Redesigning a minibinder against a DUF2703 domain-containing protein, one trial at a time

The site on this target is awkward because it is mostly loop. Greasy side chains, a tyrosine among them, sit beside glycines and serines that offer little to grip, and acidic and basic residues are scattered around them. A binder has to cover the greasy patches, satisfy the polar groups it buries, and avoid setting like charges against each other. The protein built for this job is an 84-residue minibinder. Every structure here is modelled, and whether a mutation helps, harms or leaves binding unchanged is likewise a computed judgement, not a measurement.

Target sequence: MQISFLYFEGCPNSDSALKLLKEVLSEKNIKDDIDIIKIESQEDAYRYKFLGSPSIHINGKDIEKERRDDEPLYGCRVYKTIDGYSGIPSREMILYAINEALIQ

Starting binder sequence: MSELVRAMRDYMEKNGISPDEAVFFIIDEDGVYALRMSDPSKPAEKLPDEEAEYLKKKFNEEKDKVPLQIIERKNGTVAFSLLN

In the starting model, the binder lays strands and loops against the target's loops. Binder F24 packs on target C76 and V78, while binder I26, Y33 and L35 gather around target Y85, with L35 also covering V78 and S86. Binder D28 hydrogen-bonds to Y85, and the backbone of binder A44 pairs with the backbone of the same tyrosine. In the binder's loops, M37 makes a backbone hydrogen bond to target N13 and P40 packs on I88. On another strand, binder I71 covers target L73, and R73 forms a salt bridge with E64 while lying close to the like-charged R67. Each trial below is compared with the parent, meaning the best-ranked design so far.

The first trial makes the mutation K74→R in a binder loop. It is predicted to be neutral, and the parent stays. K74 makes only slight contact with target D69 and D70. R74 does visibly more: its side chain hydrogen-bonds to the backbone of D69, packs on that residue and forms a salt bridge with D70. That these contacts bring no predicted gain suggests that charge pairing is worth little at this spot.

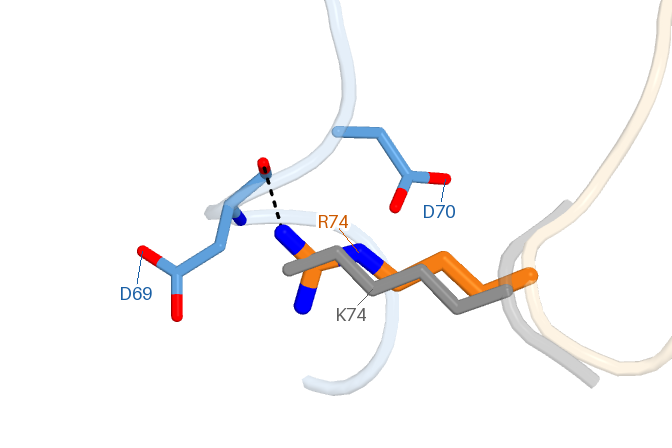
Close-up of K74→R beside target D69 and D70, with the old side chain in gray, the new one in orange and the target's residues in blue. Only one of the repeated predictions is pictured each time, with dashes for its possible hydrogen bonds; the text follows the consensus of the predictions, so the two can differ.

Next comes P43→F, in the loop that faces the target's D83 to S86 stretch. This mutation is predicted to be beneficial, and the design carrying F43 becomes the parent. P43 has only marginal contact with target D83 and Y85, whereas F43 packs on D83, G84 and S86. M37 gives up its packing on G87 in the new model. The likely reason for the gain is size: a large, flat aromatic ring can cover a glycine and serine surface that proline leaves mostly open.

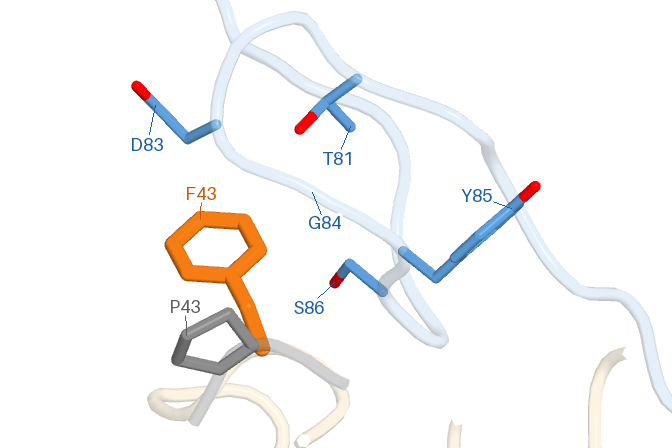
Close-up of P43→F with target T81, D83, G84, Y85 and S86.

The third trial changes the neighboring residue, A44→L. The mutant ranks far lower than the parent and is dropped. A44 pairs backbone to backbone with target Y85 and packs on it. L44 still packs on Y85, and on G84 too, but the backbone hydrogen bond is gone. Nearby, P40 loses S16 and I88, and F43 loses D83, while M37 regains G87. The bulkier side chain probably pushes this loop out of its place.

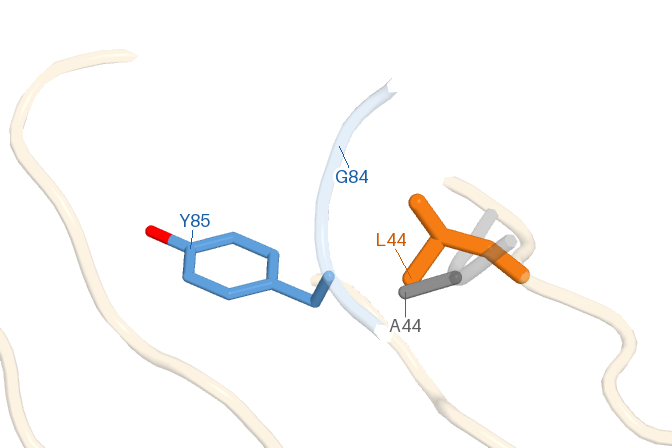
Close-up of A44→L with target G84 and Y85.

Three mutations arrive together in the fourth trial: L35→F, F43→D and A44→V. The combination is expected to reduce affinity greatly, and the parent is kept. In the parent, L35 packs on V78, Y85 and S86, F43 covers D83, G84 and S86, and A44 holds the backbone of Y85. The model gives no trustworthy placement for the triple mutant, so its new contacts cannot be read. D43 would bring a negative charge toward target D83, a plausible problem, but the trial cannot divide the blame among the three.

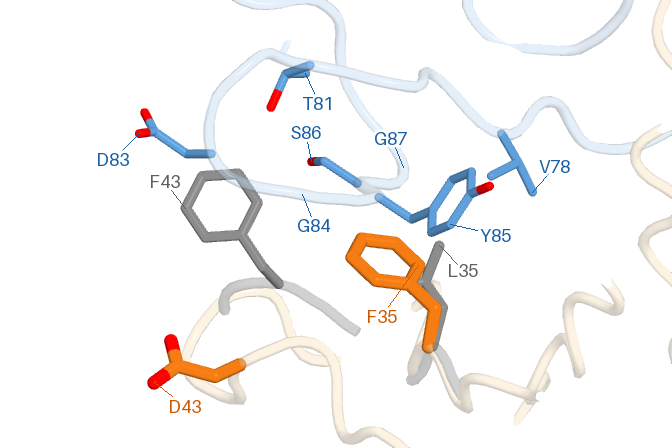
Close-up of L35→F and F43→D, the variant laid onto the earlier design's pose, with target V78, T81, D83, G84, Y85, S86 and G87.

The fifth trial tests F24→Y on a binder strand. It is predicted to be neutral, so the parent does not change. F24 packs on target C76 and V78, and Y24 packs on the same two residues. The two side chains differ by a single hydroxyl, and keeping the aromatic ring probably keeps most of what matters here.

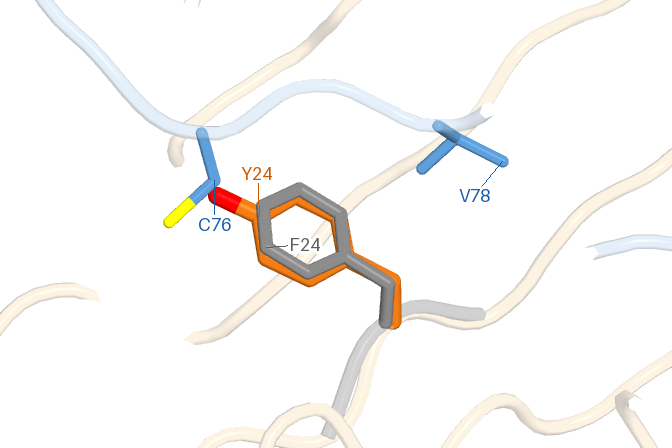
Close-up of F24→Y with target C76 and V78.

Position 74 returns in the sixth trial, now as K74→L. This mutation too ranks level with the parent, which stays in place. The side chain of K74 hydrogen-bonds to the backbone of target D69. L74 cannot do that, and packs on D69 and D70 instead. Losing both the charge and the hydrogen bond costs nothing in the prediction, which fits the idea that polar contacts count for little at this position.

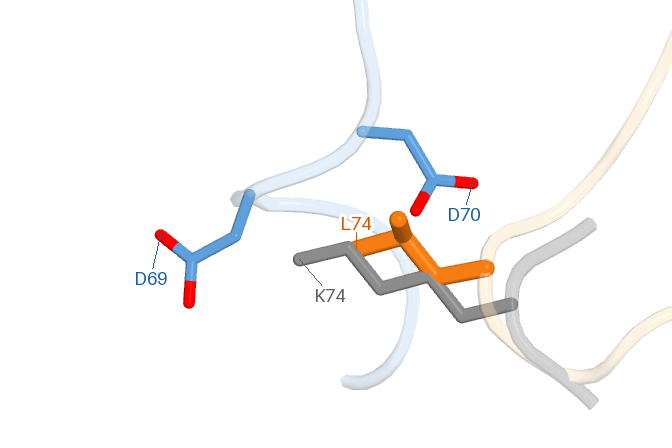
Close-up of K74→L with target D69 and D70.

In the seventh trial the loop residue M37 becomes glutamine, M37→Q. The mutant ranks worse than the parent and is set aside. M37 holds target N13 with a backbone hydrogen bond; Q37 also hydrogen-bonds to N13, but through its side chain. The partner is unchanged, so the contact list alone does not account for the drop. A polar side chain may simply suit the spot less well than a greasy one.

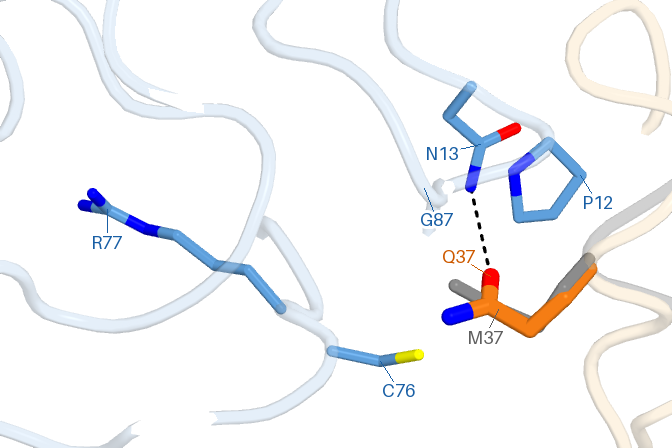
Close-up of M37→Q with target P12, N13, C76, R77 and G87.

The eighth trial combines Y33→F, L35→V and K42→R. Together they are predicted to be strongly deleterious, and the parent survives. Y33 packs on target Y85, L35 packs on V78, Y85 and S86, and K42 has no steady contact with the target. No reliable pose emerges for the variant, so there are no new contacts to compare. The trial disturbs two residues that cover Y85, but it cannot say which mutation does the damage.

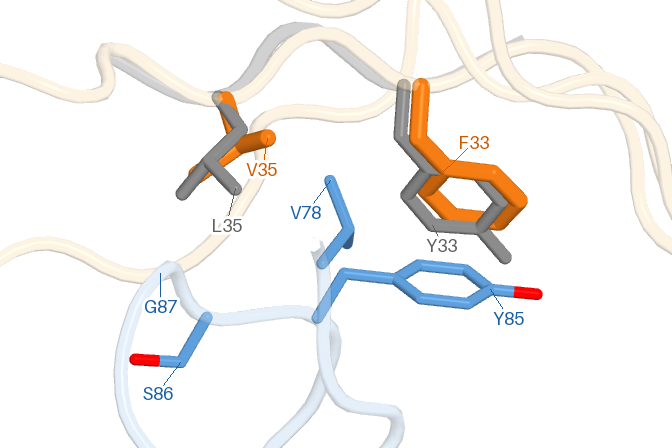
Close-up of L35→V and Y33→F with target V78, Y85, S86 and G87.

A single mutation on a strand follows, D28→L. It is expected to reduce affinity sharply, and the parent remains. D28 hydrogen-bonds to target Y85. Leucine's side chain has no polar group with which to make that bond, and the model no longer settles on a dependable pose. Losing the polar partner for Y85 is the most likely reason.

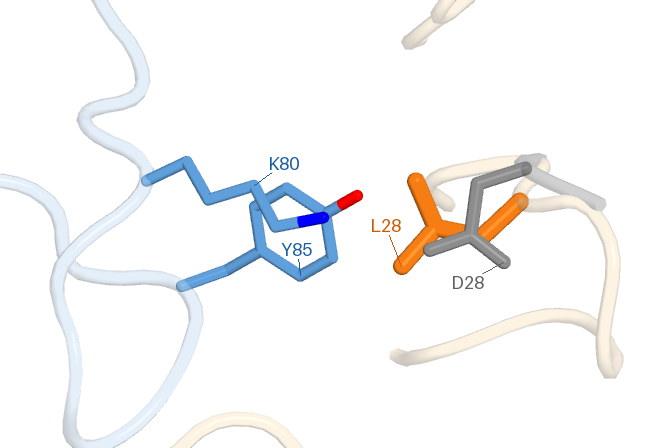
Close-up of D28→L, the variant laid onto the earlier design's pose, with target K80 and Y85.

The tenth trial makes F24→V, M37→Q and K74→H at once. The set is predicted to be neutral, and the parent is unchanged. V24 keeps V78 but drops C76, Q37 hydrogen-bonds to N13 and packs on C76, and H74 makes only slight contact with E66 and D70. Elsewhere, Q69 gains a hydrogen bond to the backbone of Y74, I71 reaches C76 and E72 reaches R67, while L35 loses Y85, P40 loses I88 and R73 loses its salt bridge with E64. M37→Q ranks worse alone, so something here may offset it, but the trial cannot show what.

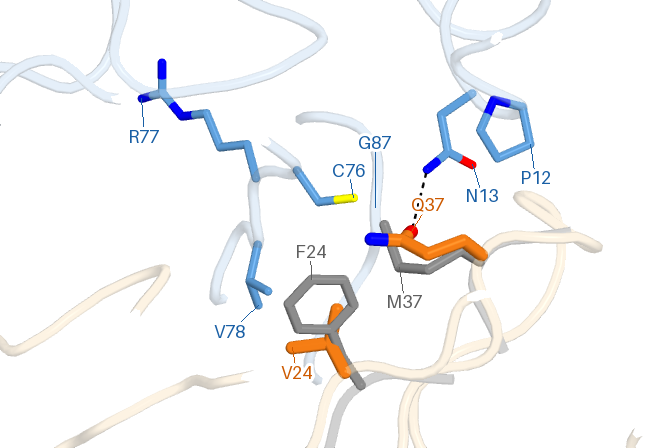
Close-up of M37→Q and F24→V with target P12, N13, C76, R77, V78 and G87.

The eleventh trial replaces the aromatic ring at position 43 with a charged chain, F43→K. The mutant ranks lower than the parent and goes no further. F43 packs on D83, G84 and S86; K43 has only a marginal contact with D83, and the backbone pairing between A44 and Y85 disappears as well. Opposite charge toward D83 apparently does not make up for the lost aromatic surface.

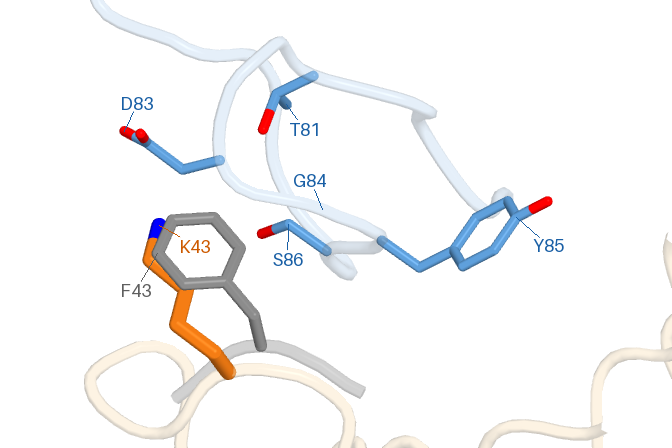
Close-up of F43→K with target T81, D83, G84, Y85 and S86.

Next, T77→M lengthens a side chain on a binder strand. It is predicted to enhance affinity, and the design with M77 becomes the parent. T77 makes only slight contact with target Y85, while M77 packs on it. L35 lets go of Y85 in the same model. A longer, greasier side chain probably covers more of the tyrosine.

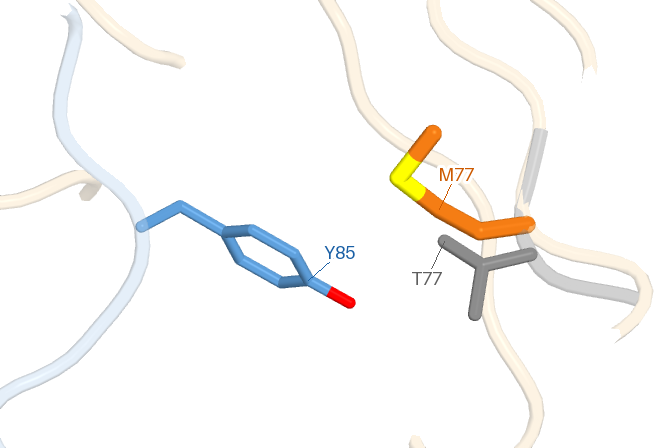
Close-up of T77→M with target Y85.

The thirteenth trial trims one strand residue by a single carbon, I26→V. The result ranks far worse, and the parent is kept. Both I26 and V26 pack on target Y85. The only other change is at K74, which trades a salt bridge with D70 for a hydrogen bond to the backbone of D69. These contacts do not explain so large a drop, though the smaller side chain may fill the space less well.

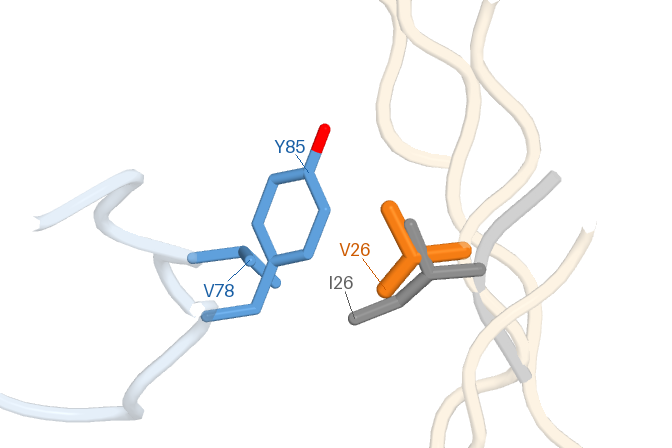
Close-up of I26→V with target V78 and Y85.

Position 37 comes up again with M37→L. This mutation is predicted to be deleterious, and the parent holds. M37 lies near P12, N13, C76, R77 and G87 without pressing firmly on any of them, whereas L37 packs on C76. K74 again swaps its D70 salt bridge for the backbone of D69. The one clear new contact does not translate into a gain; methionine's unbranched, flexible chain may simply fit better.

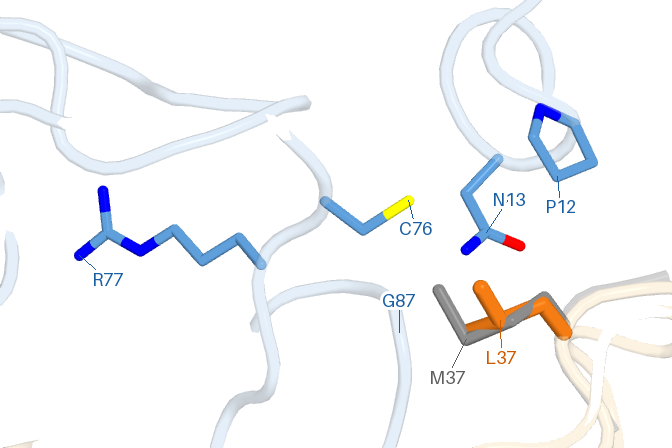
Close-up of M37→L with target P12, N13, C76, R77 and G87.

The fifteenth trial joins F24→Y, R73→M and M77→T, the last restoring the original threonine. The combination is predicted to be beneficial and becomes the parent. Y24 packs on C76 as F24 does, and T77 returns to slight contact with Y85. R73 packs on target R67 despite the like charge; M73 packs on R67 and also on V78. I26 gains V78, while K74 gives up its salt bridge with D70, packing on D69 and making a backbone hydrogen bond to D70. Removing the clash of charges is a plausible source of the gain, but R73→M is never tested alone.

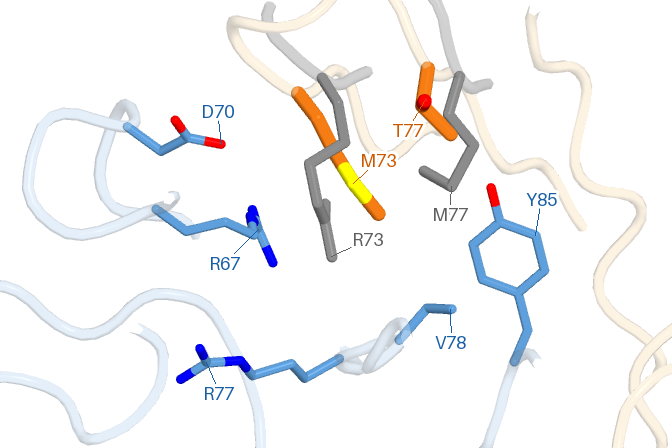
Close-up of R73→M and M77→T with target R67, D70, R77, V78 and Y85.

The sixteenth trial makes L35→V by itself. It ranks far below the parent, which stands. L35 packs on V78 and S86, but V35 keeps only S86. M37 picks up V78 and G87, while M73 loses V78. The shorter side chain probably cannot fill the space over V78.

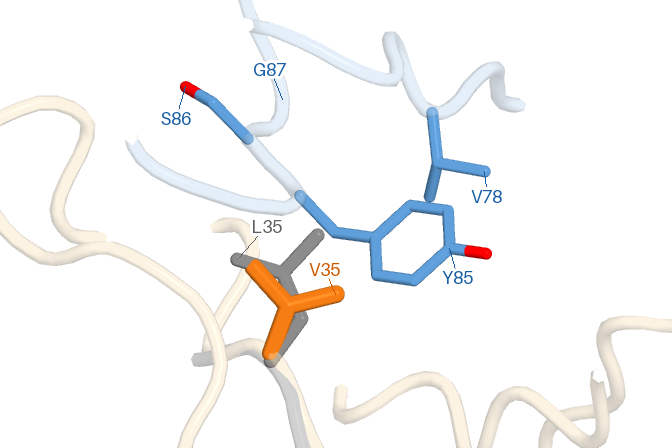
Close-up of L35→V with target V78, Y85, S86 and G87.

That was the last trial, and the overall best is the parent from the fifteenth. It differs from the starting binder by F24→Y, P43→F and R73→M, and is predicted to bind far better than the start.

Final binder sequence: MSELVRAMRDYMEKNGISPDEAVYFIIDEDGVYALRMSDPSKFAEKLPDEEAEYLKKKFNEEKDKVPLQIIEMKNGTVAFSLLN

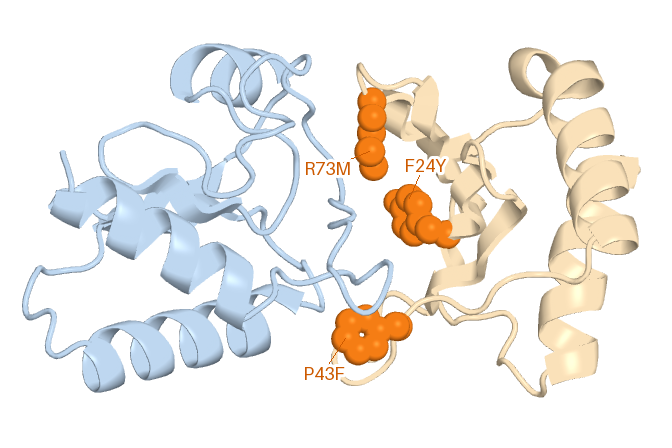
The whole final complex, with the target in pale blue, the binder in pale orange and the side chains that differ from the start as orange spheres.

What this target wants, as far as the predictions go, is a snug greasy cover over V78 and Y85 with a few well-placed polar contacts. They favor isoleucine at binder position 26 and leucine at 35, since valine ranks far worse at either. They favor aspartate at 28, facing Y85, over leucine. Position 44 should stay small, because leucine there costs the backbone pairing with Y85. Position 43 calls for a broad aromatic side chain over D83, G84 and S86; proline and lysine both rank lower than phenylalanine. Position 37 does best with methionine, though glutamine passes without penalty in one combination.

Other positions are more forgiving. Position 24 accepts phenylalanine or tyrosine, and valine within a combination. Position 74 takes lysine, arginine or leucine equally well, so extra charge pairing with D69 and D70 is a poor place to look for gains. At 77, methionine helps on its own, yet the best design carries threonine. At 73, a greasy side chain looks preferable to a positive charge beside R67, but that rests on a combined trial. Y33 is altered only alongside other mutations, so its own importance remains open. Above all, the predictions advise against shortening the side chains that cover V78 and Y85, crowding the loop at 44, or giving up the aromatic ring at 43 for a charge.